The target is shikimate kinase from Polycladospora coralii, and the binder is a 64-residue miniprotein.

Target sequence: MQDGKRHLILIGFMGTGKSTVGKAVAELLQVPWRDTDLSLETEWGHSIPEYFKRYGENAFRQAETGMLAKCLAEKPAVITTGGGIVLHPGNRDLMIQNGYVIHLQADANTIIKRVKQDDPKRPLLAGNQVEKKVQELMQEREGYYDFADFTIDTTASSLQKIINEVVQYWQKQAV

Starting binder sequence: FVLETVRKLRGYFEGPDESYDDAMRAFIDLMEANDDEAIEKLPEDDKDILLEAYLRMREDFGLN

Predicted structure:
Amino acid sequence: MQDGKRHLILIGFMGTGKSTVGKAVAELLQVPWRDTDLSLETEWGHSIPEYFKRYGENAFRQAETGMLAKCLAEKPAVITTGGGIVLHPGNRDLMIQNGYVIHLQADANTIIKRVKQDDPKRPLLAGNQVEKKVQELMQEREGYYDFADFTIDTTASSLQKIINEVVQYWQKQAV
Amino acid sequence: FVLETVRKLRGYFEGPDESYDDAMRAFIDLMEANDDEAIEKLPEDDKDILLEAYLRMREDFGLN
């Protein structure tokens, strides 16, 4: 077990199930679940888009780093994050220094399917360019997850199978 | 309103003419208006610009 690594941290692109997997894993391990986005919205009493409208991206990213650091200073937990947190190298350093980082990934079709399940009536998601745009955004993020300690491919996997793989990884590290 | 939002987003994505913060603020306002019919009536190229903004907001800021 590496010094300072106390948390289990899930990162990944939208539609990979970070929050759902993280919450379920925390319940199984009997540790807290902390989501950085939810924690920010709870602290502010309003949504992230409202914060962005008032203060802009730079302010949001500073608040995001502050909330990540706050979560990492607490007792060991399963931490889930927003998709953009990996873009800042300081955030990546905080995560690898304080926890075991698991990257959840999926192919574009799986991501599109899960995104559509969350917002099934959104007309923007009905067009024929959705796969291309998702692939382009995924390509922009290529390399930003490489700092993770472990990667789980969630394509065609049940949620329960993904949860079990995360728990198995964690149990090997707890030795 | 809708066409102006598309213009701002296009100015950001396809050129240097619009700041990220201003374009995405206009996009947030458009999504809060929740006028799906106005969006569906747009040309496909304009819908593609809104789709790109939607996916970025969803990934980076948890829109939805």

Everything below, from the shapes of the complexes to how well each variant binds, was computed from models and not measured at the bench.

The first trial joined Gly15→Thr, in a loop of the binder, with Glu37→Ala on helix 3. Given this pair, the variant was expected to equal the working design in binding the target. Neither original residue had a steady contact with the kinase, and neither replacement made one. With nothing gained or lost at the interface, a flat prediction is unsurprising. The starting design stayed in place.

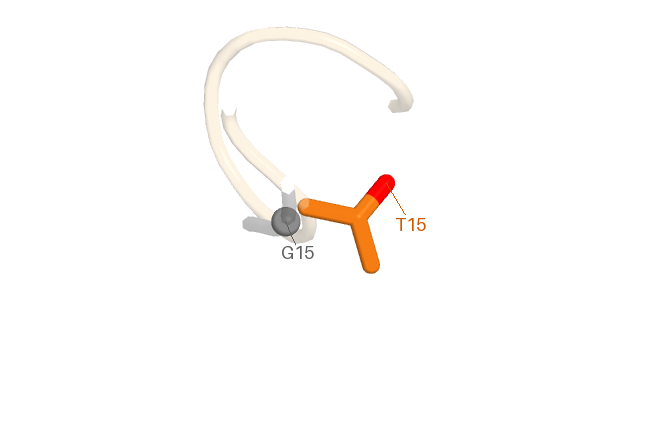
Gly15→Thr in close-up, with the old side chain in gray and the new one in orange; no target residue (these would be blue) is close enough to be drawn. Dashes in these pictures mark polar contacts in a single prediction; a bond that most other predictions lack is treated as absent in the text.

The second trial combined Glu40→Leu on helix 3 with Tyr54→Leu and Asp60→Gln on helix 4. The predicted change in binding was a large decrease. In the working design, Glu40 rested against the target's Pro123, Tyr54 hydrogen-bonded to Asp119 and lay against Arg122 and Leu125, and Asp60 paired its charge with Arg141. The variant's model never settled into a trustworthy placement, so its new contacts can't be read. Leucine can't hydrogen-bond through its side chain and glutamine carries no charge, which may have cost two polar links, but the three replacements can't be separated. None was kept.

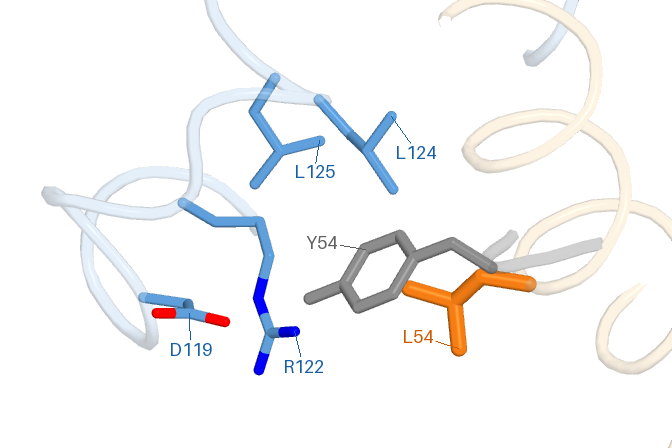
Tyr54→Leu, with the variant laid onto the earlier design's pose, near target residues Asp119, Arg122, Leu124 and Leu125.

Next came Ile28→Thr on helix 2 and Leu50→Glu on helix 4. So here's the deal with this variant: it was predicted to bind the target far worse. Ile28 had nestled against Pro49, Phe52 and Lys53 of the target, while Thr28 kept only Pro49. Glu50 still touched Leu124 and even gained a salt bridge with Arg122. Threonine is smaller and more polar than isoleucine, so the lost greasy contact is a plausible culprit, though the pair was never split. The working design was unchanged.

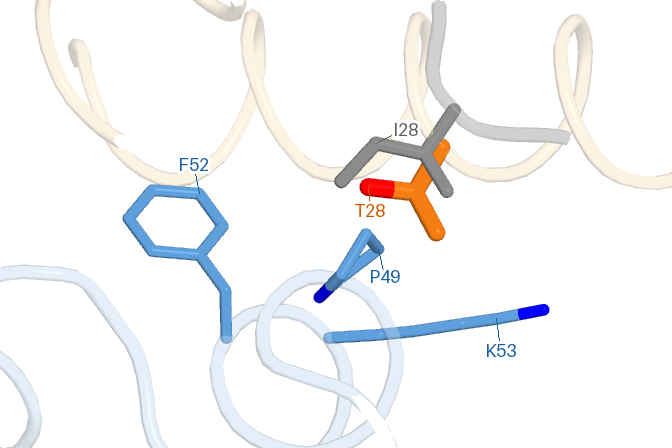
Ile28→Thr beside target residues Pro49, Phe52 and Lys53.

The fourth trial made two replacements on helix 4, Asp48→Asn and Glu52→Gly. The binder carrying them was predicted to match the working design. Asn48 stayed against the target's Gln129, just as Asp48 had. Gly52 touched nothing steadily, whereas Glu52 had formed a salt bridge with Lys133 while sitting near the like-charged Glu140. Losing an attraction and a repulsion together may have roughly balanced out. Neither replacement was carried forward.

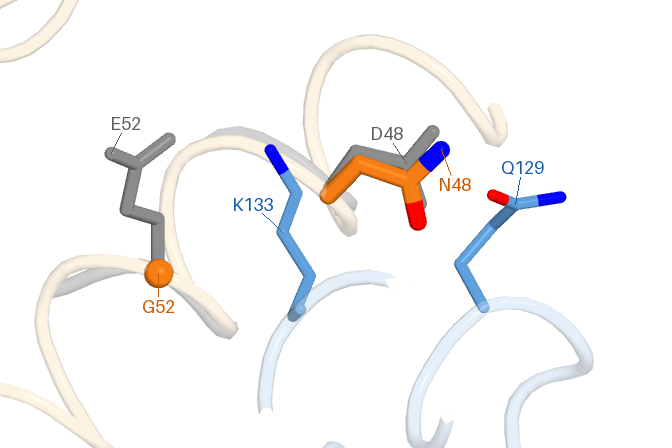
Asp48→Asn and Glu52→Gly near target residues Gln129 and Lys133.

The fifth trial turned to helix 1, with Thr5→Val and Leu9→Ala. Relative to the working design, the predicted affinity was raised. Neither position touched the kinase before or after. Elsewhere, the binder's Phe27 now reached the target's Leu124, and Ile39 added Pro123 to its contacts. Those are apolar gains, but the contacts don't show how changes on helix 1 would bring them about. Both replacements were kept, and this became the working design.

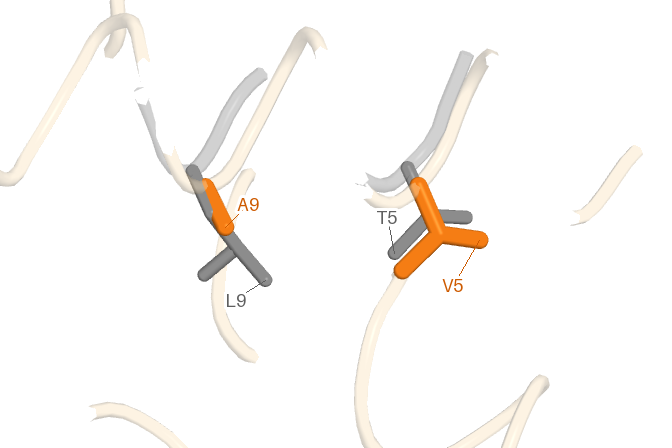
Thr5→Val and Leu9→Ala on helix 1, with no target residue close enough to be drawn.

The sixth trial paired Phe27→Arg on helix 2 with Glu40→Lys on helix 3. The variant was expected to fall far short of the working design in binding the target. Phe27 had been lying against Leu124, and Arg27 only grazed it. Lys40 still rested on Pro123, as Glu40 had. A charged arginine is a poor partner for a leucine, which may explain much of the drop, although the charge reversal at position 40 came along with it. Both were dropped.

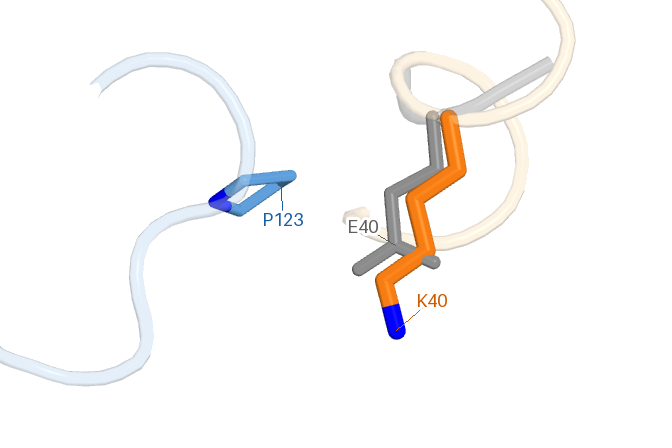
Glu40→Lys next to the target's Pro123.

Then came Tyr20→Arg on helix 2 with Leu51→Asn on helix 4. The predicted binding change was a decrease. Tyr20 had packed against Phe52 and Glu57; Arg20 gave up Phe52 but formed a salt bridge with Glu57. Leu51 had covered Leu124, Gln129, Val130 and Lys133, while Asn51 kept only Leu124, adding a hydrogen bond to that residue's backbone. Both replacements traded apolar surface for polar links, and the trade seems not to have paid. The working design stood.

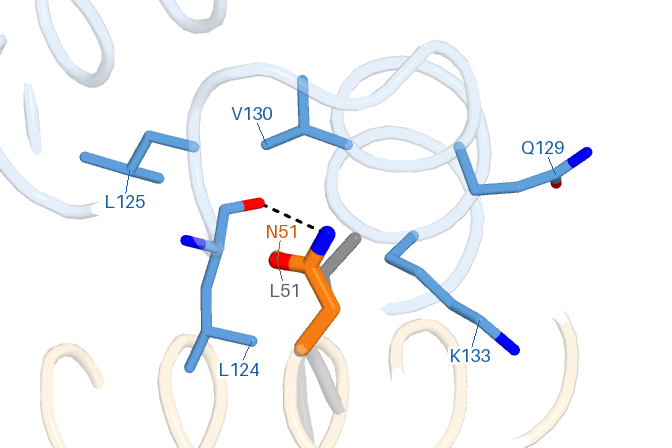
Leu51→Asn among target residues Leu124, Leu125, Gln129, Val130 and Lys133.

The eighth trial held three replacements: Glu32→Lys on helix 2, Glu40→Asp on helix 3 and Leu51→Val on helix 4. This variant was predicted to bind the target worse. Glu32 had formed a salt bridge with the target's Lys53, and Lys32 put a second positive charge beside it. Asp40, a shorter side chain, hardly reached Pro123. Val51 kept all four of the contacts Leu51 had made. The likeliest reason is the attraction turned to repulsion at position 32, but the trial doesn't isolate it. Nothing was carried forward.

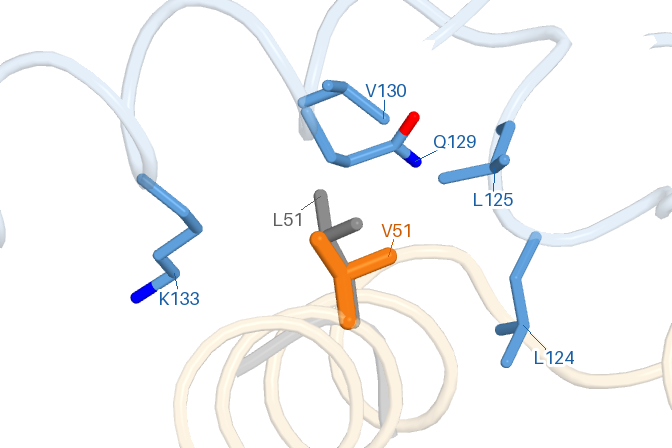
Leu51→Val near target residues Leu124, Leu125, Gln129, Val130 and Lys133.

The ninth trial joined Asp21→Leu on helix 2 with Asn64→Tyr at the tail of the chain. The binder carrying them was predicted to underperform the working design by a wide margin. Asp21 had touched Gly56 and hydrogen-bonded to the backbone of Glu57, despite the like charge of that residue's side chain. Leu21 kept Gly56 alone. Asn64 had made only slight contact with Asp119 and Arg122, and Tyr64 made none that lasted. Leucine's side chain can't hydrogen-bond, so that lost link may matter, and Phe27 also came away from Leu124. The pair was rejected.

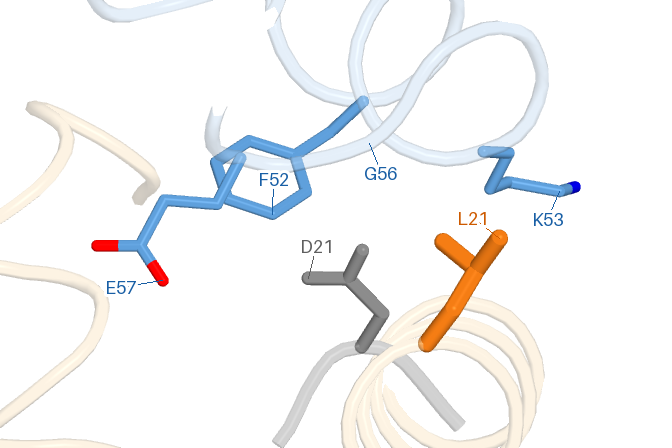
Asp21→Leu near target residues Phe52, Lys53, Gly56 and Glu57.

In the tenth trial, Asp29→Pro on helix 2 accompanied Asp48→Asn on helix 4. Relative to the working design, the predicted affinity was lowered. Asp29 had made a salt bridge with Lys53, which Pro29 could only lean against. Asn48 again sat on Gln129 like the aspartate before it. Proline carries no charge and tends to disturb a helix, so it is the more likely source of the loss. The working design kept both aspartates.

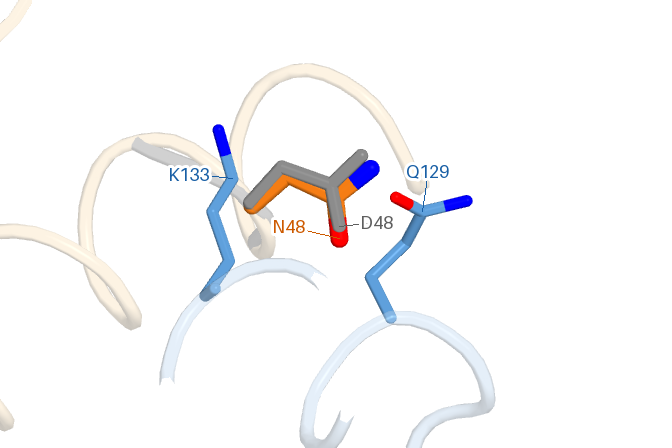
Asp48→Asn near target residues Gln129 and Lys133.

The eleventh trial combined Asp36→Leu on helix 3 with Asp48→Tyr and Arg58→Glu on helix 4. The variant was expected to fall short of the working design. Leu36 still packed on Pro123, and Tyr48 touched Lys133 as well as Gln129. Arg58 had contacted Met14 and Val115, hydrogen-bonded to the backbone of Val115 and paired with Asp118; Glu58 kept only Met14. Glutamate has the wrong charge to pair with an aspartate, a likely though unisolated reason. All three were set aside.

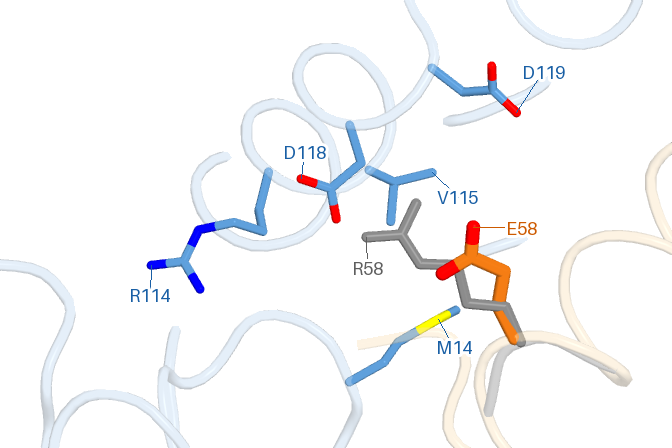
Arg58→Glu near target residues Met14, Arg114, Val115, Asp118 and Asp119.

The twelfth trial was Asp36→Leu with Asp48→Asn. The predicted change in binding was none to speak of. Leu36 touched Pro123 and Asn48 touched Gln129, the same partners the two aspartates had. Neither aspartate had a salt bridge to lose, which may be why removing their charges mattered so little. The working design remained as it was.

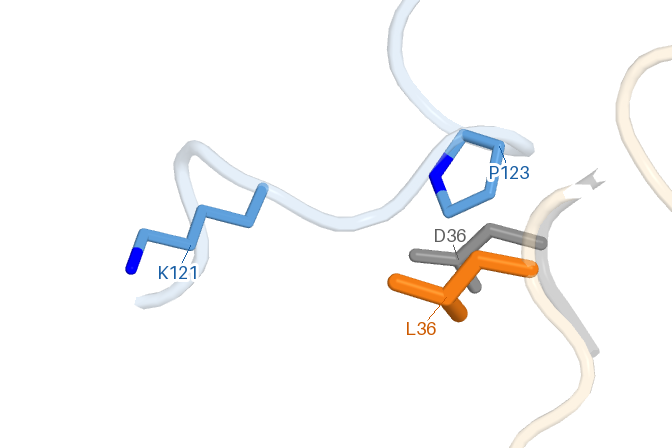
Asp36→Leu near target residues Lys121 and Pro123.

The thirteenth trial brought together Met31→Asp on helix 2 with Arg56→Lys and Arg58→Gly on helix 4. It was predicted to bind the target worse. Asp31 gained a salt bridge with Arg122, where Met31 had made only glancing contact. Lys56 held its salt bridge with Glu140 but left Leu137. Gly58, with no side chain to speak of, lost the pairing with Asp118 and most of its hold on Met14. That last loss may have outweighed the new salt bridge, though the trial can't prove it. None was adopted.

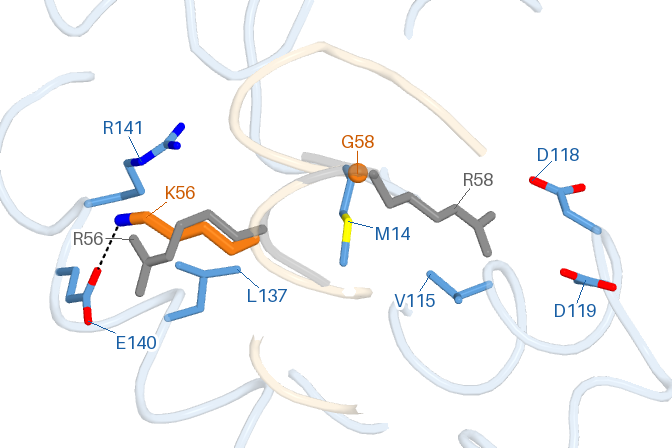
Arg56→Lys and Arg58→Gly near target residues Met14, Val115, Asp118, Asp119, Leu137, Glu140 and Arg141.

The fourteenth trial had Ile28→Val on helix 2, plus Leu55→Glu and Phe61→Asn on helix 4. The binder carrying these was predicted to do far worse than the working design. Ile28 had packed on Pro49, Phe52 and Lys53, Leu55 on Met14, Lys133 and Val134, and Phe61 on Ile48, Phe52 and Phe60. The variant's modelled placement was too uncertain to read. Two of the three replacements put polar groups where apolar ones had been, a reasonable suspect. The working design was untouched.

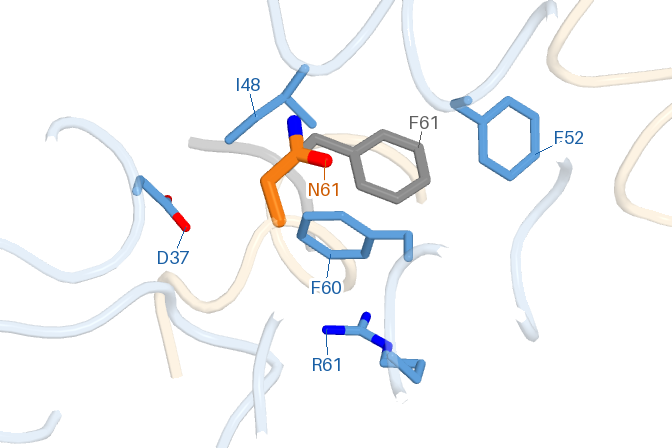
Phe61→Asn, with the variant laid onto the earlier design's pose, near target residues Ile48, Phe52, Phe60 and Arg61.

The fifteenth trial was Arg25→Val on helix 2, Asp36→Gln on helix 3 and Asn64→Gln at the tail. Relative to the working design, the predicted affinity was neither raised nor lowered. Val25 still packed on Phe52 and Lys53 but lost arginine's hydrogen bond to the backbone of Lys53. Gln36 kept Pro123, and residue 64 now hydrogen-bonded to Arg122 through its own backbone. One such bond lost and another gained may have evened out. The replacements weren't kept.

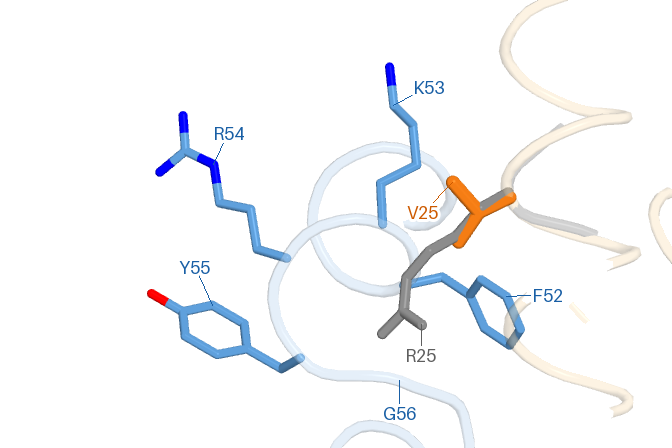
Arg25→Val near target residues Phe52, Lys53, Arg54, Tyr55 and Gly56.

The sixteenth trial swapped apolar residues for apolar residues: Ile39→Leu on helix 3, with Leu55→Met and Phe61→Trp on helix 4. The variant was expected to fall short of the working design. Trp61 kept Phe61's contacts and added Pro49. Leu39, however, lost Leu124, and Met55 held only Val134, letting go of Met14 and Lys133. The larger ring's gain apparently didn't cover those losses. The original three stayed.

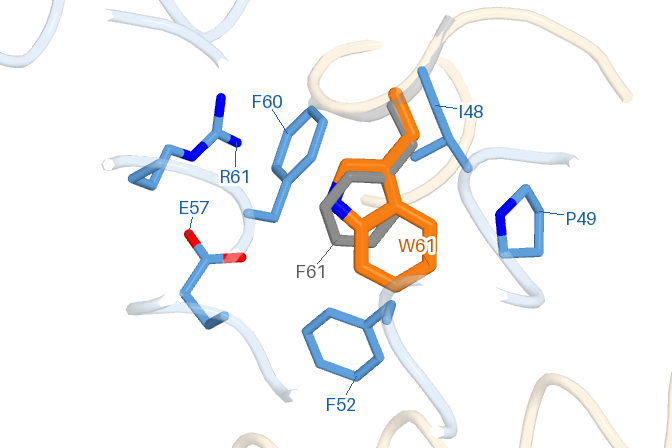
Phe61→Trp near target residues Ile48, Pro49, Phe52, Glu57, Phe60 and Arg61.

The seventeenth trial combined Phe1→Met at the start of the chain, Asp36→Tyr on helix 3 and Asp48→Asn on helix 4. The predicted binding change was an increase. Met1 touched nothing, like Phe1 before it. Tyr36 packed on Pro123 and Asn48 on Gln129, as the aspartates had, while Met31 now settled against Leu124. Two polar links elsewhere disappeared: Arg58's to the backbone of Val115 and Glu59's to Arg141. An aromatic ring suits a proline better than a charged aspartate does, which may have helped, but the trio was tested only together. All three were carried forward into a new working design.

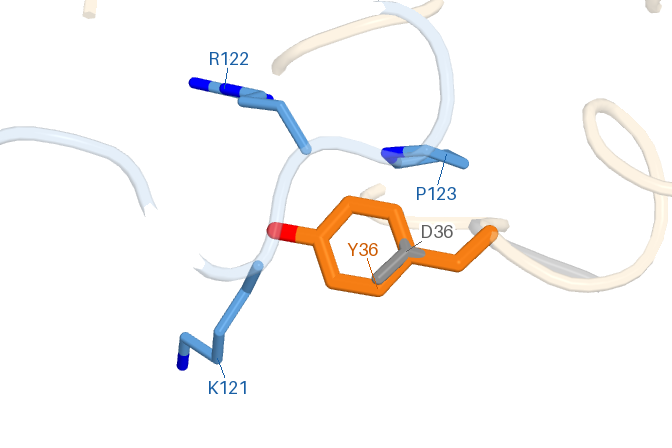
Asp36→Tyr near target residues Lys121, Arg122 and Pro123.

The eighteenth trial held Glu40→Ile on helix 3, with Asn48→Asp and Asp60→Trp on helix 4. This variant was predicted to bind the target far worse. Ile40 stayed on Pro123 and Asp48 on Gln129. Trp60 kept the backbone hydrogen bond to Arg61 and packed on Leu87, but Asp60's salt bridge with Arg141 was gone. Tryptophan is bulky and uncharged, so it can't replace that pairing, which may explain part of the fall. The working design was retained.

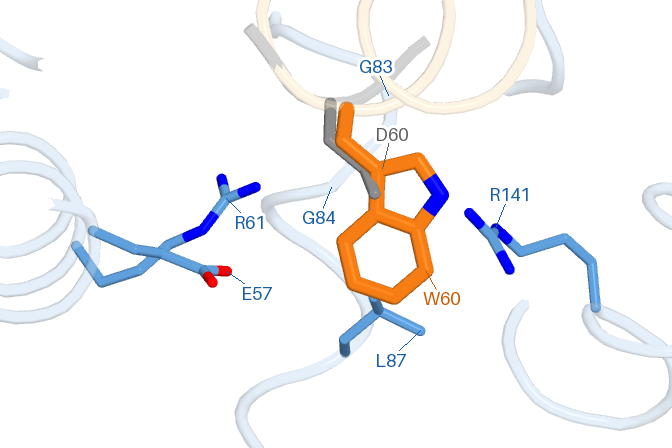
Asp60→Trp near target residues Glu57, Arg61, Gly83, Gly84, Leu87 and Arg141.

The nineteenth trial grouped three replacements on helix 4: Glu44→Leu, Tyr54→Phe and Arg58→Gly. The binder carrying them was predicted to underperform the working design. Leu44 lost a slight touch on Asn128. Phe54 kept Leu124 and Leu125 and gained Val115, but left Arg122. Gly58 again gave up the salt bridge with Asp118 and nearly all contact with Met14. The missing arginine charge is the clearest loss, though it wasn't tested alone. None of the three was kept.

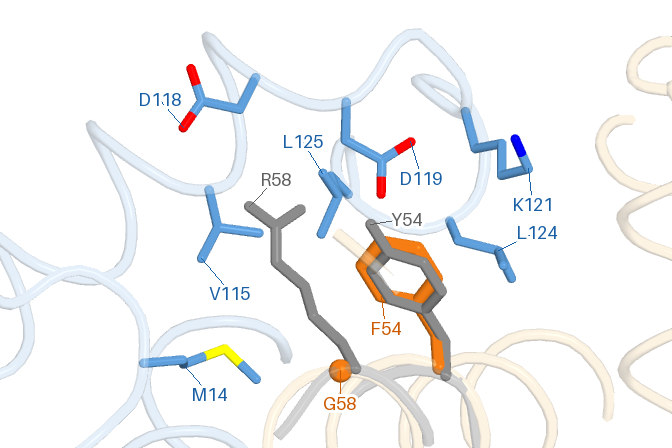
Tyr54→Phe and Arg58→Gly near target residues Met14, Val115, Asp118, Asp119, Lys121, Leu124 and Leu125.

The overall best was therefore the design from the seventeenth trial, carrying Phe1→Met, Thr5→Val, Leu9→Ala, Asp36→Tyr and Asp48→Asn. It was predicted to bind far better than the starting design.

Final binder sequence: MVLEVVRKARGYFEGPDESYDDAMRAFIDLMEANDYEAIEKLPEDDKNILLEAYLRMREDFGLN

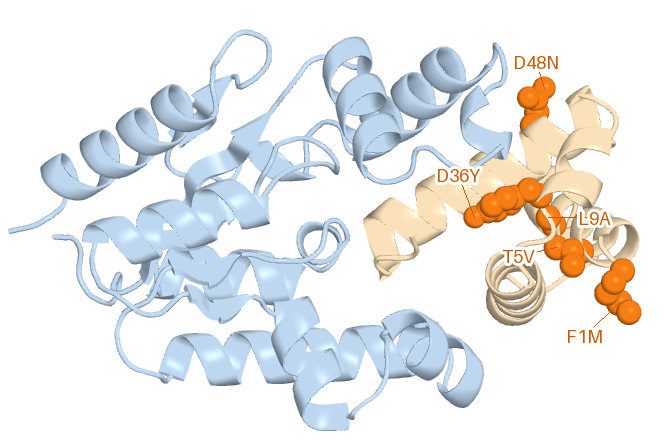
The whole final complex, with the target in pale blue, the binder in pale orange, and the side chains that differ from the start shown as orange spheres.

What does this target want from a binder? The predictions favor apolar side chains along two patches. Around the target's Pro49 and Phe52, that means isoleucine at position 28 and phenylalanine at 61. Around Leu124 and Val130, it means phenylalanine at 27 and leucine at 51, with leucine at 55 reaching Met14 and Val134 nearby. Changes at these positions came only in variants predicted to do worse, even when the newcomer was apolar too, though always alongside other replacements.

Charge matters around those patches. The predictions favor acids at 29 and 32 facing Lys53, arginine at 58 facing Asp118, and aspartate at 60 facing Arg141. All three replacements tried at position 58 came in losing groups. Aspartate at 21, which hydrogen-bonds to the backbone of Glu57, also looks worth keeping.

Other spots are forgiving. Position 36 accepted leucine, glutamine and tyrosine against Pro123, and tyrosine was part of a winning group. Asparagine at 48 was neutral or better except beside the proline at 29. Gains can also come from residues that never touch the target, as at positions 5 and 9, for reasons the contacts leave open.

What to avoid, on these predictions, is a polar or charged side chain in the apolar patches, a like charge facing Lys53 or Asp118, and trading away a salt bridge for bulk.